Biochemist: The target is a putative bacterial pterin-4-alpha-carbinolamine dehydratase, with this sequence: MSPYTDAKIEESLESLPGWSQEGEAIVKTFQFADFRTALNFINRAAGPIEEMDHHPEWTNVYNRVDIRLSSHDVGGVTGRDIQLATVLERVADATI

The starting minibinder is: DEARRRRVRRALRAAIRLARGARNPLVQQLGPFFEAFYRQIARRDLTDELFDRLLRRHRRQAPQQFAKVRRHNVRLSPADRRRFRLAERLAS

Co-folded model of the target and the binder:
Amino acid sequence: MSPYTDAKIEESLESLPGWSQEGEAIVKTFQFADFRTALNFINRAAGPIEEMDHHPEWTNVYNRVDIRLSSHDVGGVTGRDIQLATVLERVADATI
Amino acid sequence: DEARRRRVRRALRAAIRLARGARNPLVQQLGPFFEAFYRQIARRDLTDELFDRLLRRHRRQAPQQFAKVRRHNVRLSPADRRRFRLAERLAS
């Protein structure tokens, strides 16, 4: 599997508001109403993440969850990262 | 051109400050959205073509983000409503 080109990443981000490329990754900060809501987001995301067997790098500070997606075995962004970003958006929308 | 890019960046910085300064989390959420676009247009290898594509994408995505805040407008304080409206104008 080859990493996406910058052009392919840009095209993929058209439908992913707030996501941007950072080096060999795509990143987004999700901001929720409070800590409990941010924690609920993380817990609700766990099932889909396990099903995909593709885990994000993330940091939670209070109401914020910073997410970084990359395919380390490939050294860049792949369709799996785009798919996971899409799943995380769906979970976030359902958590508010 | 560079002057246009600087104007857009300046407007975004102001919009980010307005959103971050809000008390309501829905208005605050606009901060990270604007910051993501700001990071993209602050890249060293930015061409005019890439800038234009990123700006067009931002303008297609932004109305949905503003609509999320608008659906809860009655819950906003006057100060937060003012911050939202100005941030929306600056970042449109």
């Amino acid at each position: 599997m080859s990493p996406y080109t910058d052009a392919k990443i840009e095209e993929s981000l058209e439908s992913l508001p707030g996501w941007s490329q950072e080096g060999e990754a795509i990143v987004k900060t999700f901001q929720f109403a409070d800590f409990r809501t941010a924690l609920n987001f993380i817990n609700r995301a766990a099932g889909p993440i396990e099903e995909m067997d593709h885990h994000p790098e993330w940091t939670n500070v209070y109401n914020r969850v910073d997410i970084r997606l990359s395919s380390h075995d490939v050294g860049g962004v792949t369709g799996r990262d785009i798919q996971l970003a899409t799943v995380l958006e769906r979970v976030a929308d359902a958590t508010i | 051109d560079e002057a246009r890019r600087r104007r857009v960046r300046r407007a975004l910085r102001a919009a980010i400050r307005l959103a971050r300064g809000a008390r309501n989390p829905l208005v605050q959420q606009l901060g990270p959205f604007f910051e993501a676009f700001y990071r993209q247009i602050a890249r060293r290898d930015l061409t005019d073509e890439l800038f234009d594509r990123l700006l067009r994408r931002h303008r297609r995505q932004a109305p949905q983000q503003f609509a999320k805040v608008r659906r809860h407008n009655v819950r906003l304080s006057p100060a937060d409503r003012r911050r939202f409206r100005l941030a929306e104008r600056l970042a449109s």

Structural biologist: All the structures and binding effects we discuss are computed predictions, not measurements.

Biochemist: What does Q65N do, in helix 3 of the binder?

Structural biologist: Q65 only grazes the target's P17. With the substitution, predicted binding is greatly reduced, and the variant has no reliable placement on the target. So light a contact does not explain so large a loss.

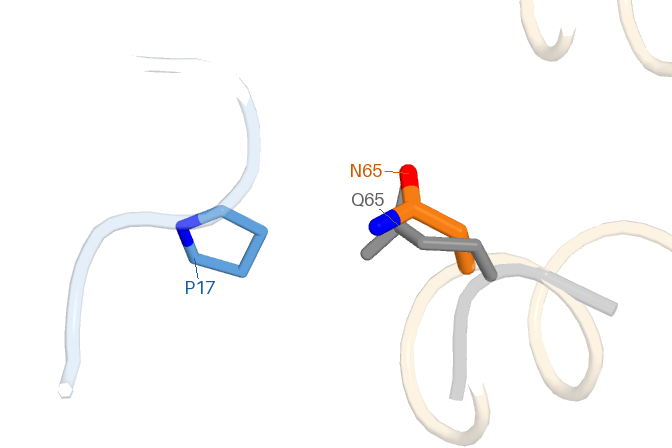
Q65N is shown near the target's P17, with the old side chain in gray, the new one in orange and target residues in blue. Throughout, dashed lines are the polar contacts of just the one model drawn; some don't hold up in repeat predictions, and the text doesn't count them.

Biochemist: What about L54R, in the same helix?

Structural biologist: L54 makes marginal contact with the target's E10. Predicted binding is improved, and this becomes the best design so far. R54 lies against E10 and forms a salt bridge with it, probably because arginine offers both reach and a complementary charge. Nearby, the binder's R57 gains a salt bridge to E10 while R53 loses its own. The binder's P32 also picks up contact with the target's Q31.

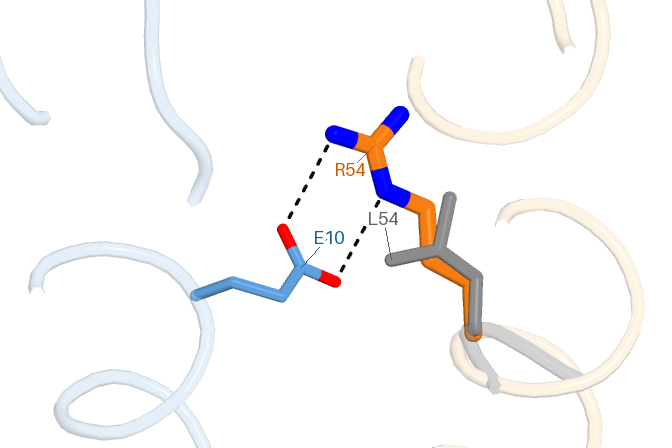
L54R is shown with the target's E10.

Biochemist: With R54 in place, how does Q61N fare?

Structural biologist: Q61, also in helix 3, hydrogen-bonds to the target backbone at L13 and E14 and rests against P17. The variant is far inferior by the score. N61 keeps the P17 contact but loses the hydrogen bonds, so the same amide on a shorter side chain apparently cannot reach. New contacts elsewhere, including a salt bridge from the binder's R53 to the target's E14, do not compensate.

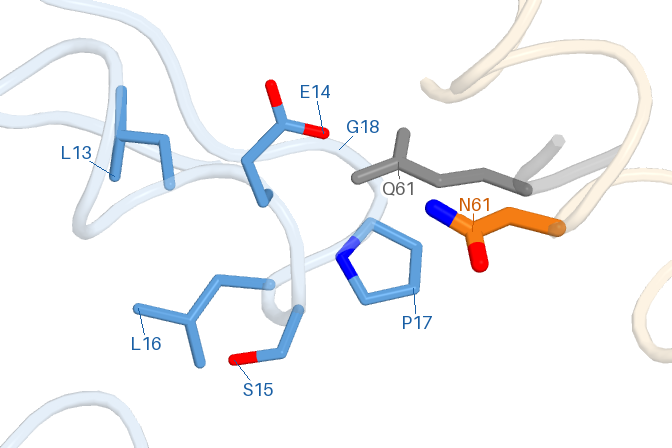
Q61N is shown with the target's stretch from L13 to G18.

Biochemist: And P32Q, over in the binder's helix 2?

Structural biologist: P32 sits against T29 and Q31, on a strand of the target. Predicted binding is essentially unchanged, so proline stays. Q32 touches the same residues, which suggests that the ring is not essential. The binder's Q29 and Q40 gain hydrogen bonds to the target backbone at T29 and Q21, respectively, with no evident benefit.

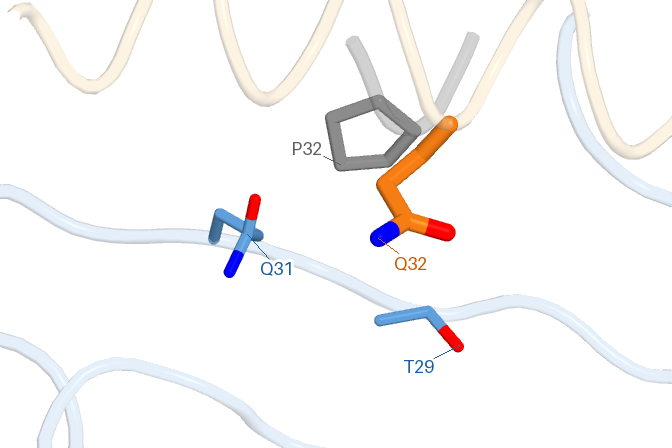
P32Q is shown with the target's T29 and Q31.

Biochemist: What happens next door with F33W?

Structural biologist: F33 leans on P17 in a target loop. The predicted effect is strongly negative. W33 still touches P17, so the contacts alone do not account for it. Aromatic rings generally pair well with proline, but the larger indole may fit poorly here.

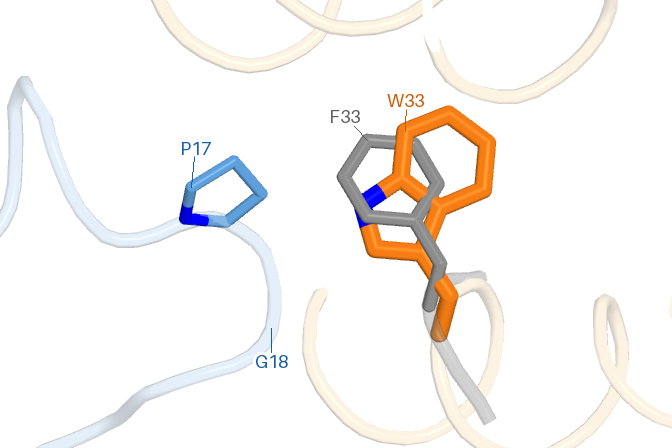
F33W is shown with the target's P17 and G18.

Biochemist: What about Q40L, farther along helix 2?

Structural biologist: In the best design so far, Q40 touches the target's S20 and hydrogen-bonds to the backbone of W19. Predicted binding is reduced. L40 preserves the S20 contact, but its hydrocarbon side chain cannot form the hydrogen bond, which is the likely cost.

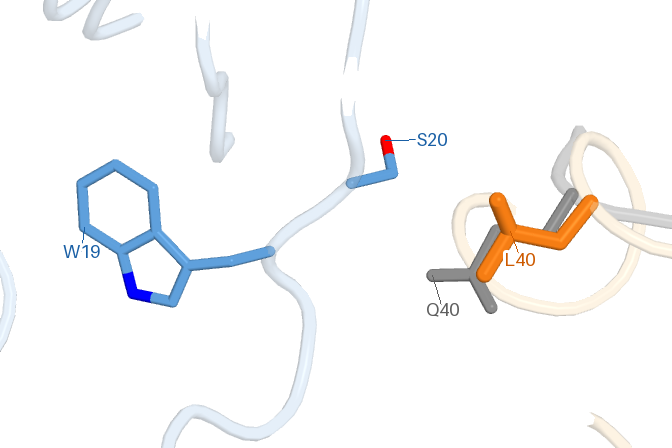
Q40L is shown with the target's W19 and S20.

Biochemist: Back at binder position 61, what does Q61A do?

Structural biologist: It replaces the glutamine that touches the target's P17 and bonds to the backbone of L13 and E14. Predicted binding is sharply reduced. Like asparagine, alanine retains the P17 contact without those hydrogen bonds, suggesting that they are the main contribution of Q61.

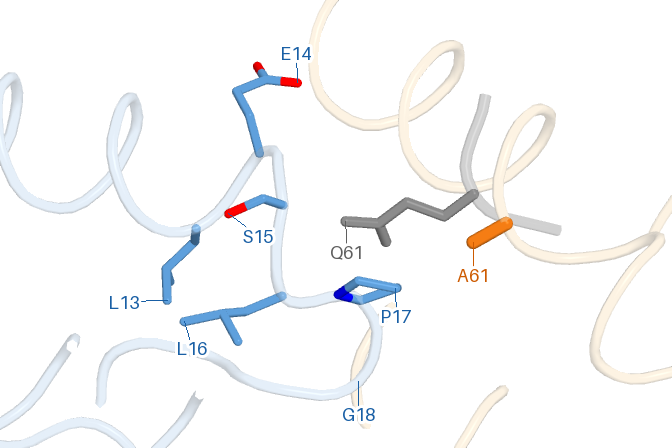
Q61A is shown with target residues L13 through G18.

Biochemist: How does A36S turn out?

Structural biologist: A36, in the binder's helix 2, nestles against the target's G18. The variant is superior by the score and becomes the best design so far. S36 keeps that contact and adds a hydrogen bond to the G18 backbone. Glycine leaves its backbone accessible, and serine is probably small enough to supply a hydroxyl without crowding it.

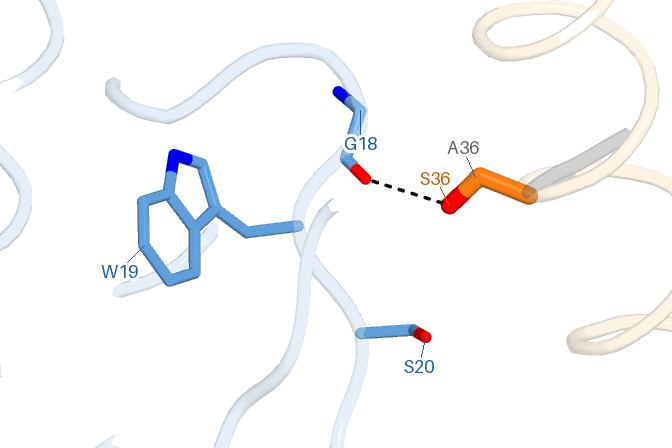
A36S is shown with the target's G18, W19 and S20.

Biochemist: Carrying R54 and S36 forward, what does S77P do?

Structural biologist: S77 lies in a binder loop and has no persistent contact with the target. The predicted effect is negative. P77 makes none either, and although the binder's Q29 gains a hydrogen bond to the backbone of the target's Q31, the contacts do not explain the decline. Proline might restrict the loop unfavorably.

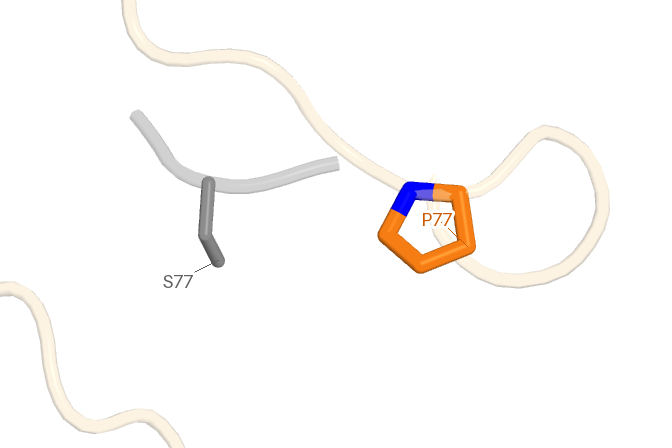
S77P is shown with the old binder laid onto the new pose and no target residue close enough to draw.

Biochemist: And L26Q, in the binder's helix 2?

Structural biologist: L26 does not consistently touch the target. The predicted effect is neutral, and leucine is retained. Q26 does not engage the target either, which may be why the added polarity matters little.

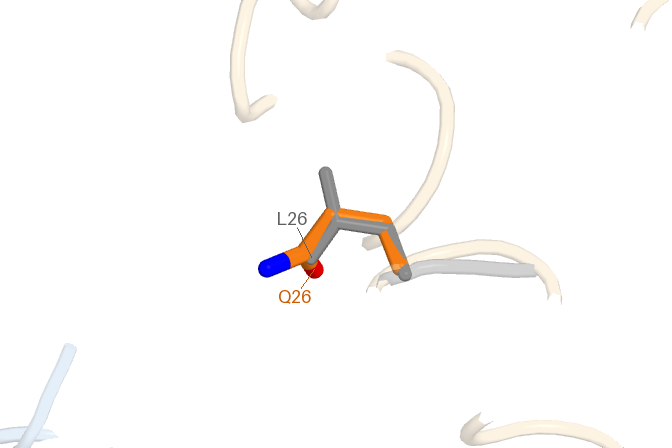
L26Q is shown with no target residue near enough to draw.

Biochemist: What about the charge reversal R85E?

Structural biologist: R85, in the binder's helix 4, has no lasting partner on the target. The score is about level, so the best design so far stands. E85 also lacks a partner, and the charge here seems to have little bearing on the interface.

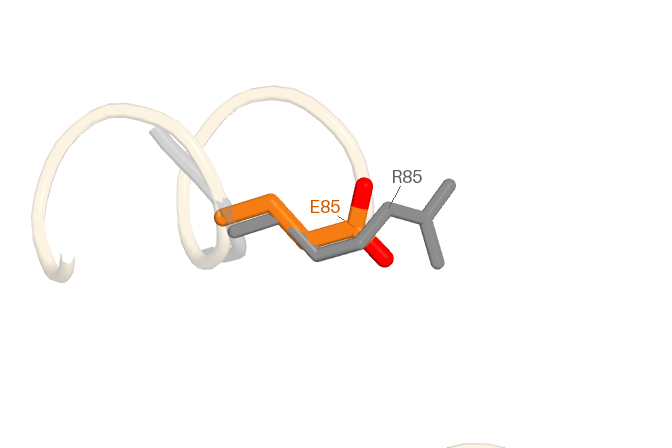
R85E is shown without target residues, as none is close enough.

Biochemist: What comes of L50A, in the binder's helix 3?

Structural biologist: L50 rests against the target's E10. Predicted binding is greatly reduced. A50 no longer holds that contact, and a renewed salt bridge from the binder's R53 to E10 does not make up for it. Glutamate has a nonpolar stretch beneath its charged tip, which leucine may cover in a way alanine cannot.

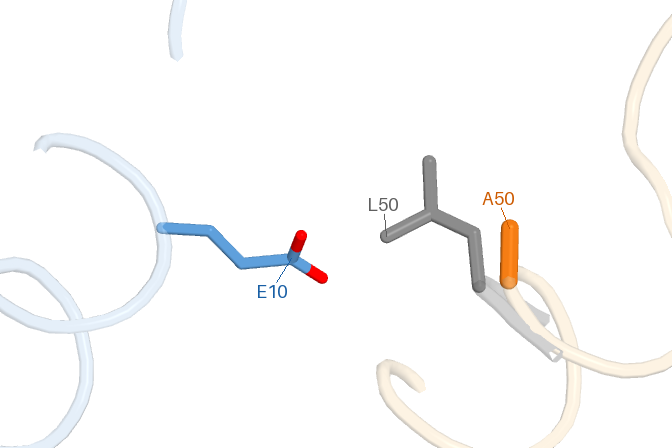
L50A is shown with the target's E10.

Biochemist: How does Q61N behave now that the binder carries S36?

Structural biologist: Q61 still bonds to the target backbone at L13 and E14 and touches P17. The predicted effect is strongly negative here too. N61 keeps only the P17 contact, reinforcing the inference that the amide needs glutamine's reach.

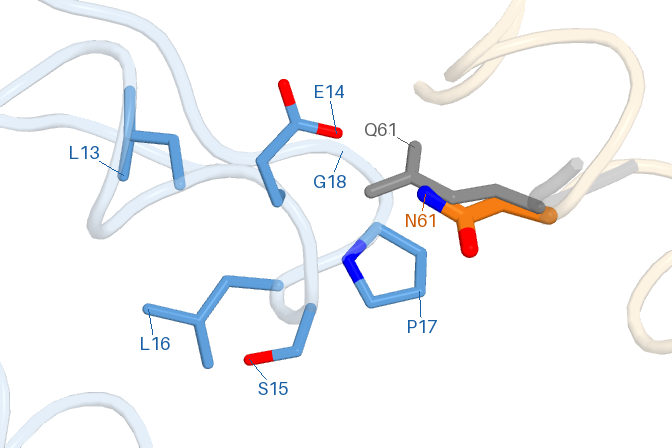
Q61N is shown in the S36 design with target residues L13 through G18.

Biochemist: What does R53K do, in that same helix?

Structural biologist: In the best design so far, R53 just brushes the target's E10. Predicted binding is about the same, so arginine stays. K53 settles against E10 without forming a salt bridge. With the binder's R54 and R57 already pairing with that glutamate, position 53 may have little to add.

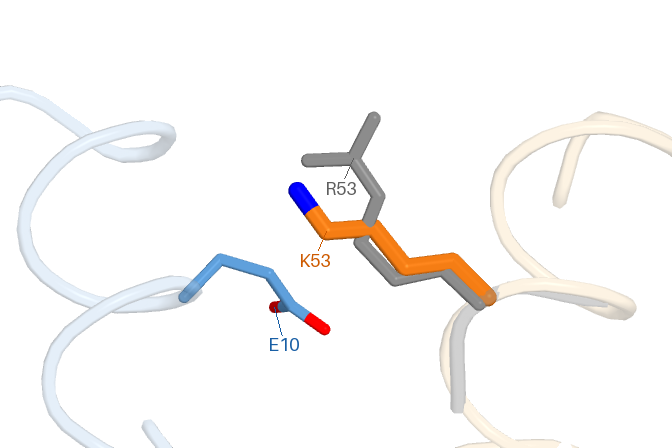
R53K is shown with the target's E10.

Biochemist: And R60Y?

Structural biologist: R60, in the binder's helix 3, forms a salt bridge with the target's E14. By the score, the variant is markedly inferior. Y60 makes no sustained contact with the target. The uncharged ring cannot replace the ion pair, which probably accounts for the loss.

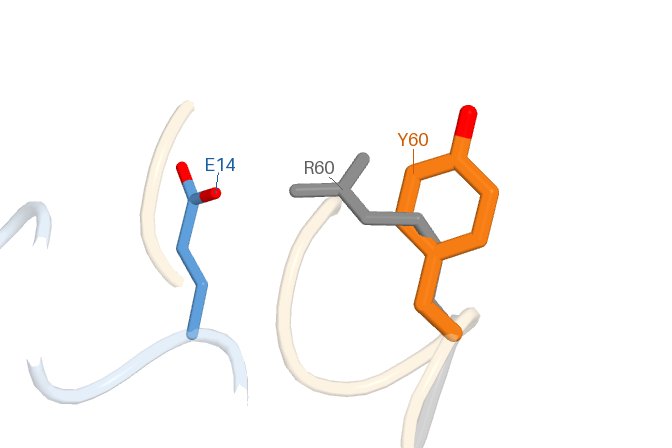
R60Y is shown with the target's E14.

Biochemist: What happens with L50H?

Structural biologist: This replaces the binder leucine lying against the target's E10. Predicted binding is reduced by a wide margin. H50 does not maintain the contact, and the binder's R54 loses its close packing with E10, although Q65 now meets the target's P17. Since alanine also loses the E10 contact, the site seems to favor leucine's shape and nonpolar bulk over a small group or a polar ring.

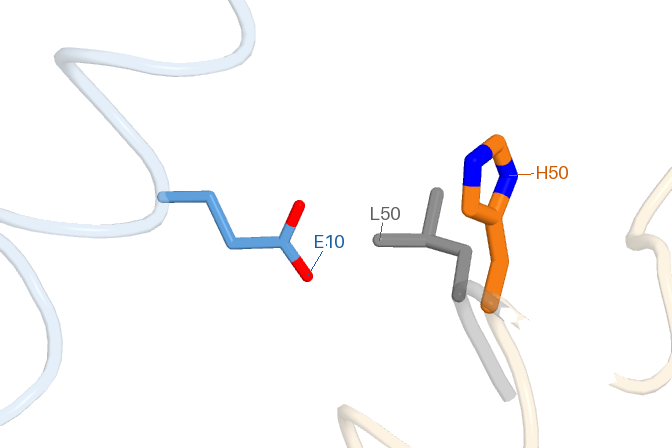
L50H is shown with the target's E10.

Biochemist: Which design is best overall?

Structural biologist: The one carrying L54R and A36S. It is far superior to the start by the score, and its interface is predicted with confidence. Its sequence is: DEARRRRVRRALRAAIRLARGARNPLVQQLGPFFESFYRQIARRDLTDELFDRRLRRHRRQAPQQFAKVRRHNVRLSPADRRRFRLAERLAS

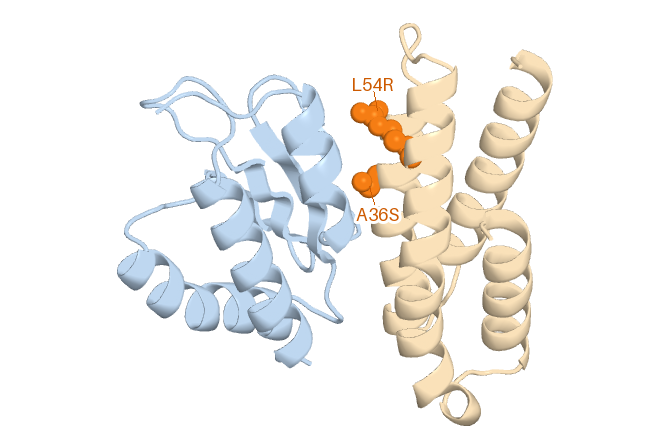
The final complex is shown with the target in pale blue, the binder in pale orange and the side chains that differ from the start as orange spheres.

Biochemist: So what does this target want from a binder?

Structural biologist: The predictions favor positive charges on binder helix 3 facing the target's glutamates: R54 and R57 at E10, and R60 at E14. They also favor nonpolar L50 beside E10, and an amide at position 61 with glutamine's reach to the backbone of L13 and E14.

On binder helix 2, they favor phenylalanine at 33 against the target's P17, a small hydroxyl at 36 for the G18 backbone, and polar Q40 near S20. The binder's P25, P32 and K68 complete the modelled interface, meeting the target's A33, T29 and Q31, and D93, respectively, though P25 and K68 are untested. Binder positions 26, 32, 53 and 85 tolerate the substitutions tried.

In the binder, the predictions argue against shortening Q61 or Q65, enlarging F33 to tryptophan, putting alanine or histidine at 50, giving up the charge of R60 or the polarity of Q40, and placing proline at 77.